# Mutating a minibinder against a DUF3015 domain-containing protein

The target is a DUF3015 domain-containing protein from Hyphomonadaceae; the sequence shown may be one domain of it. Its binding site lies on helices and mixes hydrophobic side chains with polar and charged ones.

Target sequence: MCLLAVASCEQETSERHSSAGINETQIRLIANDLAVEKGMNLLCEANGEDNLSTFMEELRHSGISKEVRESIAADSVVMMNKISTEEPEYICTPEMFESSAIRVAEARKKWDEMRGITQ

Starting binder, 89 residues: EKKFRFKFKFFRSKGNRFFYYSKAFLRRRLKSADSGSFKFFSASSFGGISKNSESRIIRVAKRLAKSKISEEEKIKLLLIFFELIIIIN

Computed backbone of the complex, before any changes:
Amino acid sequence: MCLLAVASCEQETSERHSSAGINETQIRLIANDLAVEKGMNLLCEANGEDNLSTFMEELRHSGISKEVRESIAADSVVMMNKISTEEPEYICTPEMFESSAIRVAEARKKWDEMRGITQ
Amino acid sequence: EKKFRFKFKFFRSKGNRFFYYSKAFLRRRLKSADSGSFKFFSASSFGGISKNSESRIIRVAKRLAKSKISEEEKIKLLLIFFELIIIIN
């Protein structure tokens, strides 16, 4: 039992330091949270902000290659498609939107920090 | 009734020309993607889009064409994808 928990050595072995201030893995995690938000707004016909598009526009200035940026856009649309296949009764609840808002706020904060912006 | 507003965006960037998108145009291209015929996704359709970018667009269009969501939702997502591609380039 405890061996599985010990085998998950966290933050010790595979940490990729963001020497350029931009970490591709973290950018993809940020985009995923924003894509989920946009997918939920589409599924639930909500009038939420389009944080994904704002983020993508900001990526143009990040030094990330065009190929990577296009890959992230494709993955975001795939995520929105995945959300669109869900049952609205499960997704379109105040609890799910509150949870998404928390994740979006954290994603935006992390993005600002990666860019050296003091918000 | 859901009204999908088609925004015909004319973007001019470095002399490149962007195509207007209509619901009928997108619907026809989704049908071609499902059948495996992708003639309209050539580089000339996107004004100099790289070969790798064109391949990625085709794969996304195929995924959307086979999705179990409504045709209107597929068209909406495909339009969103093209808008994102424009935004990041």

All structures and binding changes here are computed predictions, not experimental observations. Each variant is made from, and compared with, the best design so far, called the reference.

## R56K

Binder R56, in helix 2, forms a salt bridge with target E70 and lies against target S71 and A74. Does R56K cost us anything in binding?

Prediction: No cost; binding roughly holds. Lysine still touches target E70 but loses the salt bridge and the other contacts, while binder V60 gains target V77. The bridge appears dispensable. The starting design remains the reference.

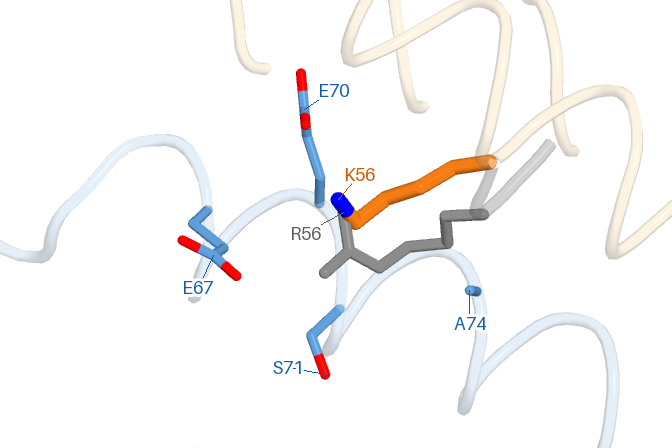
R56K beside target E67, E70, S71 and A74, with the old side chain gray, the new one orange and target residues blue. Each close-up shows one of several predicted models, with close polar atoms joined by dashes; the discussion ignores those that don't recur across predictions.

## L77H

Binder L77, in helix 3, rests against target M80 and N81. Does L77H weaken or strengthen the grip?

Prediction: Neither; the grip is essentially unchanged. Histidine keeps both contacts and hydrogen-bonds to target N81. Binder L84 shifts from target A73 toward L52 and S53, and binder I69 and F81 lose contacts. Gains and losses may cancel, and L77 stays.

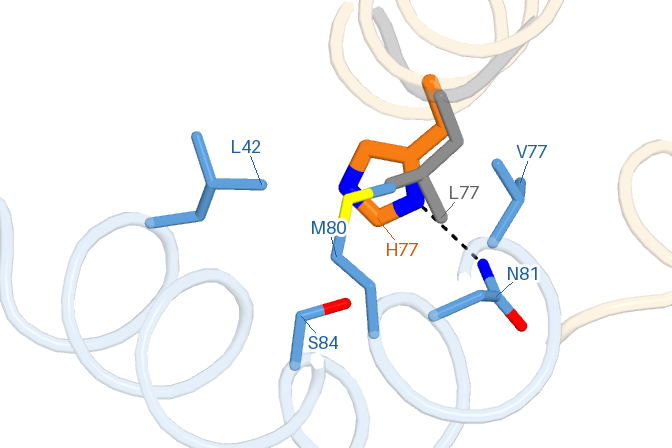
L77H with target L42, V77, M80, N81 and S84.

## L77M

Methionine offers a longer, more flexible replacement for the same leucine beside target M80 and N81. Should L77M go into the affinity-maturation round?

Prediction: No; it seems to undermine binding. Methionine reaches target L42 and keeps M80 but leaves N81. Extra hydrophobic reach probably does not make up for losing that polar neighbor. The reference is unchanged.

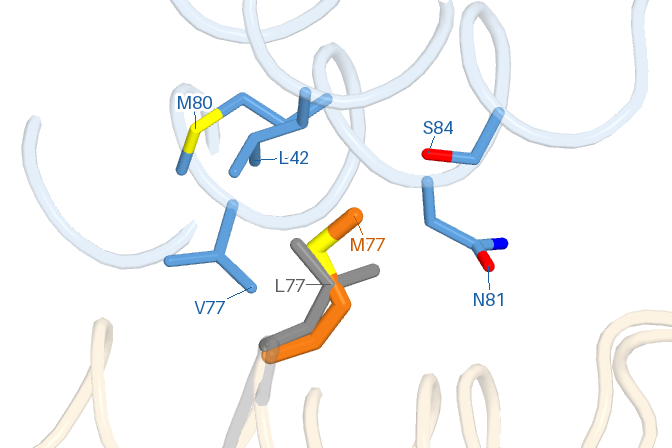
L77M with target L42, V77, M80, N81 and S84.

## L77Q

Glutamine puts an amide where binder L77 meets target M80 and N81. Is this variant a gain or a loss for binding?

Prediction: Seemingly a gain. Glutamine keeps both contacts, reaches target L42 and hydrogen-bonds to target N81 and S84. Neighboring contacts shift much as with histidine, and binder V60 gains target V77. The likely advantage is a side chain whose stem suits the hydrophobic residues while its tip satisfies the polar ones. L77Q becomes the reference.

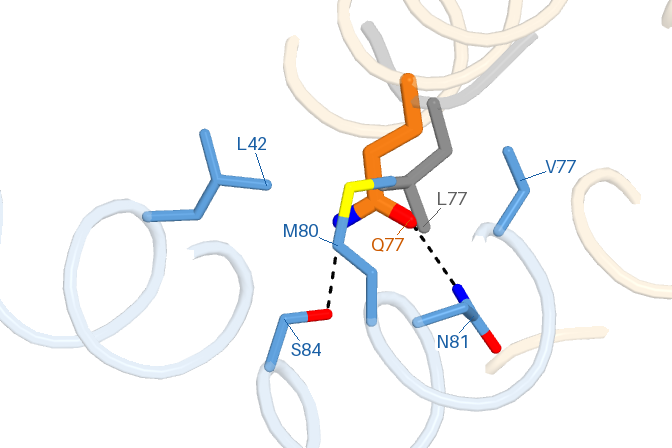
L77Q with target L42, V77, M80, N81 and S84.

## R5I

Binder R5 sits in a loop and has no lasting contact with the target. What is the impact of R5I on binding strength?

Prediction: Binding strength is about the same. Isoleucine makes no steady contact either, which probably explains why removing the charge matters so little. The mutation is not kept.

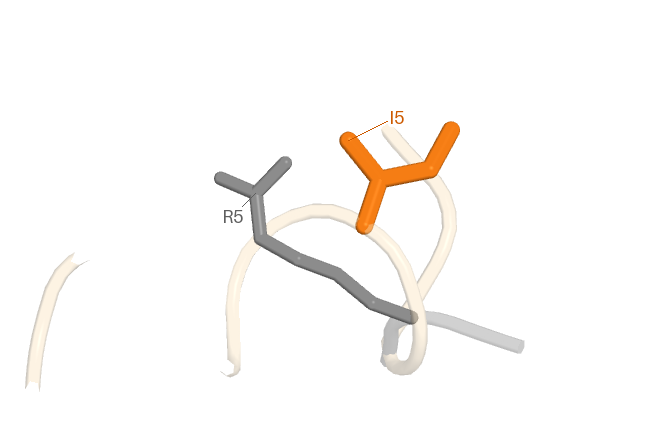
R5I, with the old binder laid onto the new pose and no target residue near enough to draw.

## G36K

Binder G36 is another loop residue without a steady target partner. Would G36K help or hurt the interaction?

Prediction: Neither, really. Lysine adds charge and restricts the backbone more than glycine, but it too finds no lasting partner. The reference keeps G36.

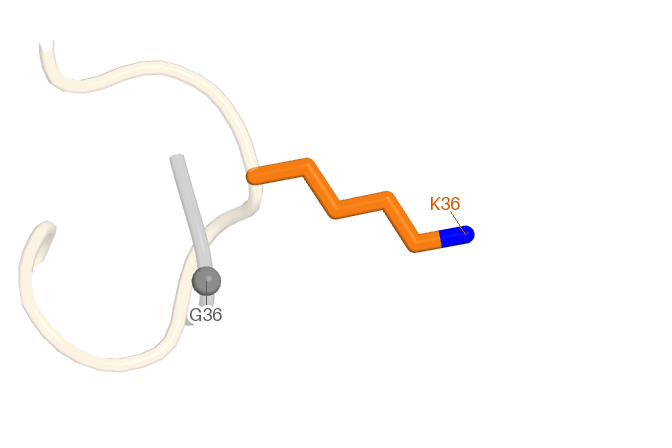
G36K, with the old binder laid onto the new pose and no target residue within drawing range.

## S53R

Binder S53, in helix 2, hydrogen-bonds to target E70. Does S53R cost us anything in binding?

Prediction: Yes, a great deal of binding is lost. The variant cannot be placed reliably on the target, so its contacts are unknown. Arginine could in principle pair with glutamate, but it may be too bulky for a spot where serine bonds at close range. S53 stays.

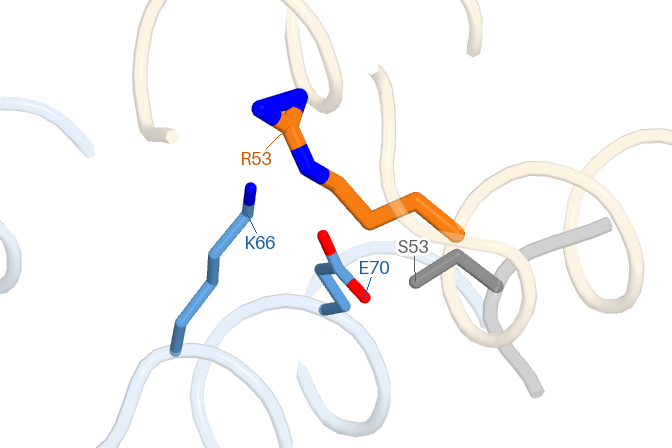
S53R laid onto the reference pose, with target K66 and E70.

## F81W

Binder F81, in helix 3, covers target A74 and V77. Does F81W weaken or strengthen the grip?

Prediction: Neither; the grip hardly changes. Tryptophan keeps those contacts and adds target A73, while binder Q77 packs less closely with target N81. There seems to be room for a larger ring but no net reward. F81 is retained.

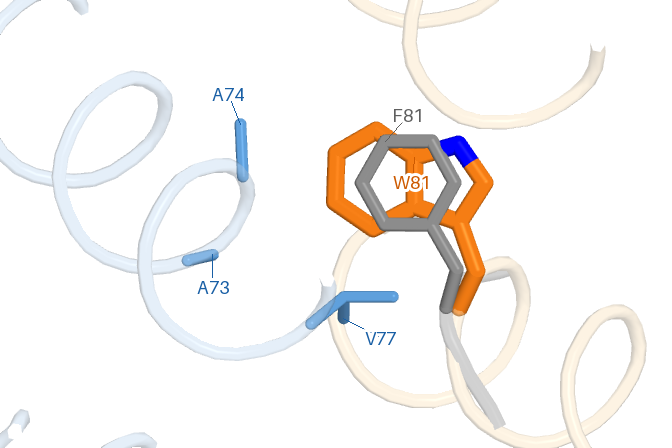
F81W with target A73, A74 and V77.

## L84Q

Binder L84, in helix 3, nestles against target L52, S53 and M56. Should L84Q go into the affinity-maturation round?

Prediction: No; it seems to undermine binding severely. No dependable binding arrangement emerges. A plausible reason is that this largely hydrophobic patch fits leucine closely and offers an amide little compensation for leaving water. The reference keeps L84.

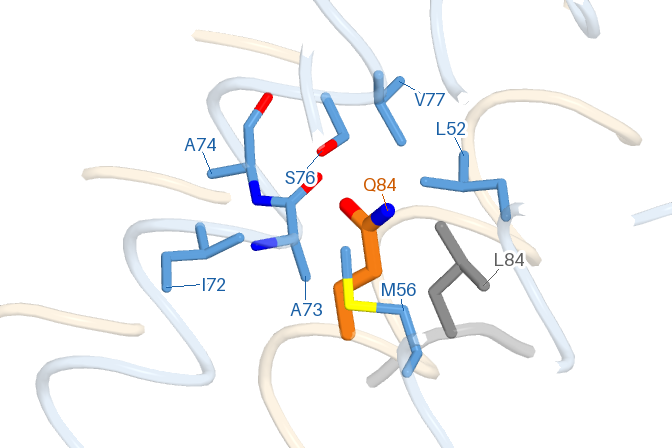
L84Q laid onto the reference pose, among target residues including L52, M56, A73 and V77.

## R56Q

In the current reference, binder R56 forms salt bridges with target E67 and E70 and touches target S71 and A74. Is R56Q a gain or a loss for binding?

Prediction: Seemingly neither; a wash. Glutamine gives up the salt bridges but still lies along target E70, S71 and A74. Binder N52 and S53 gain hydrogen bonds to target E70, perhaps compensating; binder F81 gains target A73 and binder V60 loses target V77. The positive charge appears optional, and R56 stays.

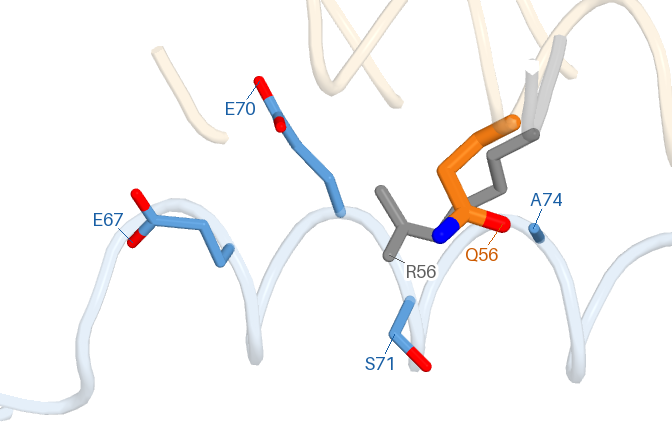
R56Q with target E67, E70, S71 and A74.

## L64T

Binder L64, in helix 2, leans on target V77 and N81. What is the impact of L64T on binding strength?

Prediction: Binding strength decreases sharply. Threonine only grazes those residues, and binder Q77 loses target L42. The shorter, more polar side chain probably leaves a gap, and its branching near the backbone suits a helix less well. The mutation is dropped.

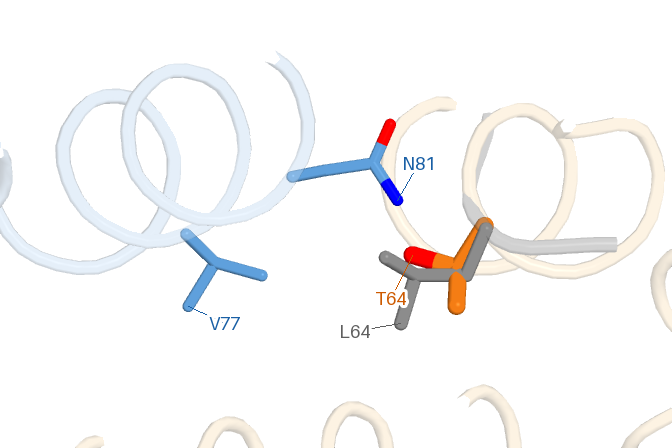
L64T with target V77 and N81.

## F81Y

Tyrosine adds a hydroxyl to the ring of binder F81, which lies over target A74 and V77. Would F81Y help or hurt the interaction?

Prediction: Neither, really. The ring keeps the same partners, and the hydroxyl finds no hydrogen bond to the target. Together with F81W, this suggests that any of these aromatic rings will serve. The reference is unchanged.

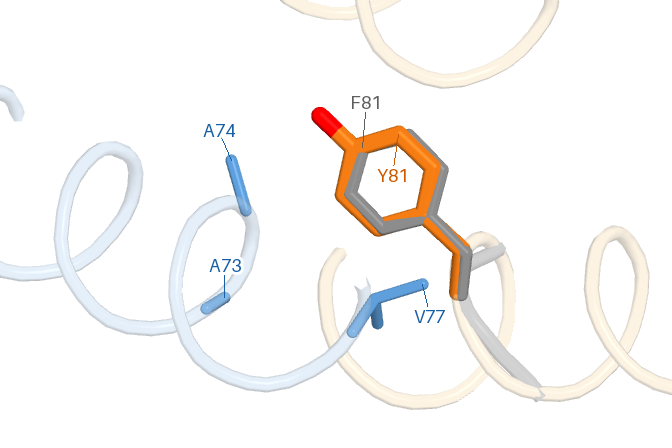
F81Y with target A73, A74 and V77.

## Q77N

Binder Q77 touches target L42, M80 and N81 and hydrogen-bonds to target N81 and S84. Does shortening it with Q77N cost us anything in binding?

Prediction: Yes, binding falls steeply. Asparagine retains only target M80, and the hydrogen bonds disappear. Elsewhere, binder L84 loses target S53, binder F81 gains target A73, and binder K14 comes near the like-charged target R60. The amide apparently needs glutamine's length to reach its partners. Q77 stays.

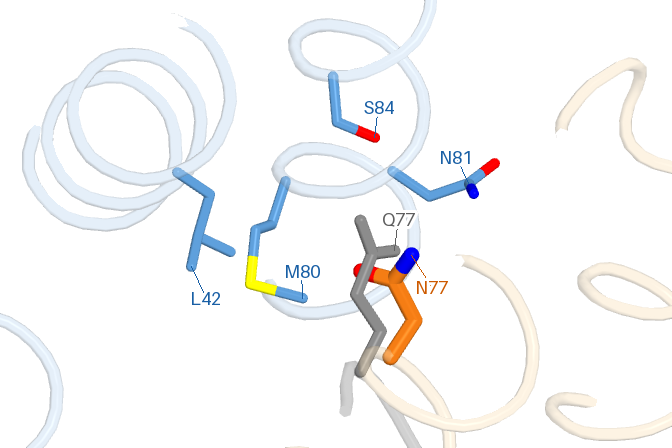
Q77N with target L42, M80, N81 and S84.

## R63Y

Binder R63, in helix 2, touches target V78 and hydrogen-bonds to target N81. Does R63Y weaken or strengthen the grip?

Prediction: Neither; the grip stays much as it was. Tyrosine spreads over target V78, N81 and K82 without the hydrogen bond, and binder V60 loses target V77. Broader packing may offset those losses. The mutation is not carried forward.

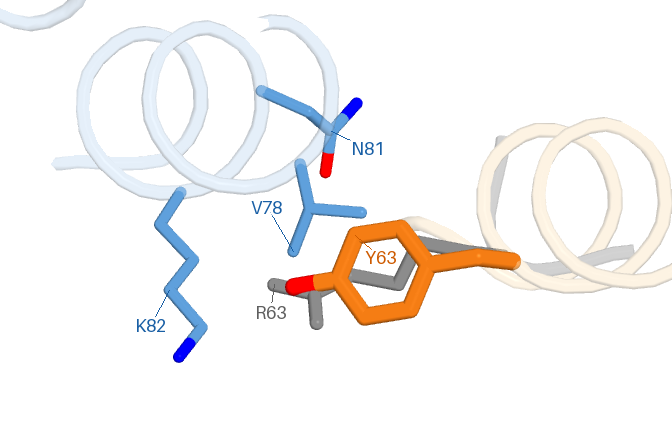
R63Y with target V78, N81 and K82.

## I57M

Binder I57, in helix 2, makes no steady contact with the target. Should I57M go into the affinity-maturation round?

Prediction: Yes; it seems to boost binding. Methionine reaches target E70 and A74, and binder R56 gains a hydrogen bond to target S71. Binder F81 loses target A74, and binder Q77 packs less against target N81 while keeping its hydrogen bond. The longer, unbranched chain probably fills space that isoleucine cannot reach. The design with L77Q and I57M becomes the reference.

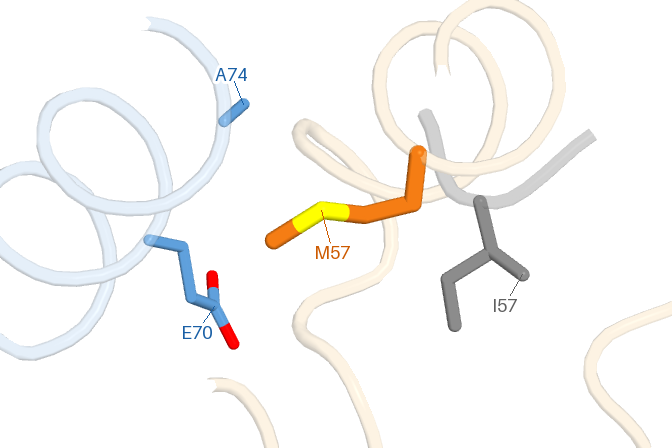
I57M with target E70 and A74.

## L84F

Phenylalanine brings an aromatic ring to binder position 84, where leucine meets target L52, S53 and M56. Is L84F a gain or a loss for binding?

Prediction: Seemingly a large loss. The modelled placement on the target becomes unreliable. Since glutamine also fares badly here, the patch seems to need leucine's size and shape as well as its hydrophobicity. L84 stays.

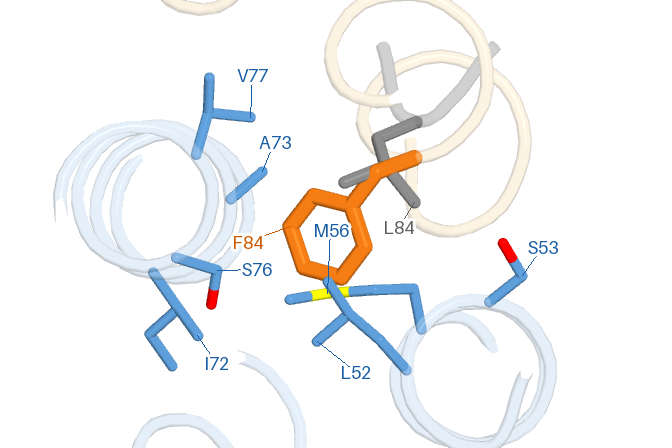
L84F laid onto the reference pose, among target residues including L52, S53, M56 and A73.

## R56N

Binder R56 now hydrogen-bonds to target S71 and lies against target S71 and A74. What is the impact of R56N on binding strength?

Prediction: Binding strength decreases. Asparagine touches only target A74, and binder G48 and S50 lose their hydrogen bonds to target K66 and E70, respectively. New bonds from binder N52 to target E67, and from binder R59 to target S71 and D75, apparently fall short. Lysine and glutamine are tolerated in earlier references, so length may matter more than charge. R56 is retained.

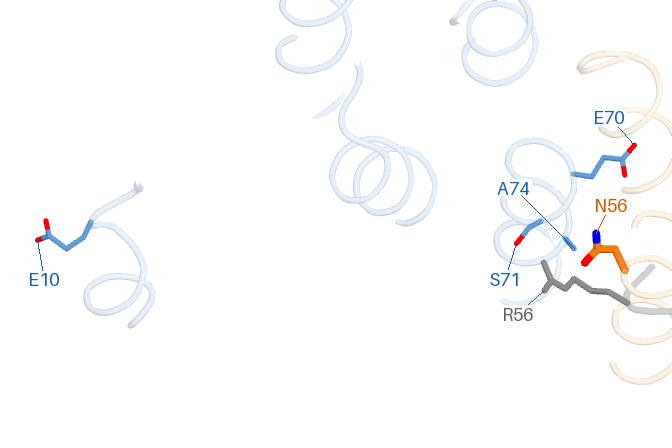
R56N with target E70, S71 and A74.

## V60F

Binder V60, in helix 2, sits against target A74 and V77. Would V60F help or hurt the interaction?

Prediction: It would hurt, badly. The variant has no trustworthy modelled fit to the target. The ring is probably too large for the space between the helices, though no contacts are available to confirm this. The mutation is dropped.

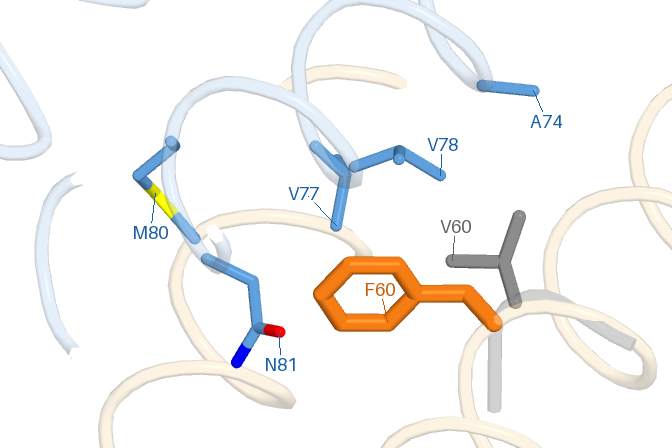
V60F laid onto the reference pose, with target A74, V77, V78, M80 and N81.

## What this target wants from a binder

The best design carries L77Q and I57M. It is predicted to bind far better than the starting design, with a confidently modelled interface.

Final sequence: EKKFRFKFKFFRSKGNRFFYYSKAFLRRRLKSADSGSFKFFSASSFGGISKNSESRMIRVAKRLAKSKISEEEKIKQLLIFFELIIIIN

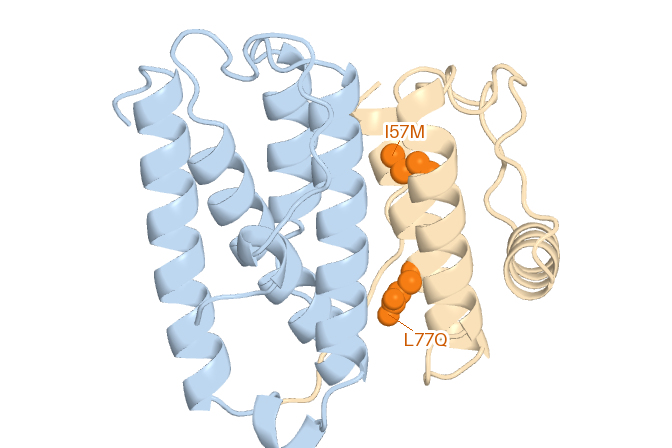
The final complex, with the target pale blue, the binder pale orange and the side chains that differ from the start as orange spheres.

Binder helices 2 and 3 carry most of the interface. The predictions favor closely fitted hydrophobic side chains: binder V60 against target A74 and V77, binder L64 against target V77 and N81, and binder L84 against target L52, S53 and M56. Binder I80, I87 and I88 add further packing but are untested.

Reach is favored at two binder positions: methionine at 57 extends to target E70 and A74, and glutamine at 77 joins hydrophobic contact with hydrogen bonds to target N81 and S84. At binder position 53, a small serine bonded to target E70 is preferred.

The predictions leave more freedom elsewhere in the binder: arginine, lysine or glutamine at 56, arginine or tyrosine at 63, and phenylalanine, tyrosine or tryptophan at 81. The loop mutations at 5 and 36 make little difference. They argue against extra bulk at 53, 60 and 84, a polar amide at 84, methionine at 77, and side chains too short to reach their partners at 56, 64 and 77.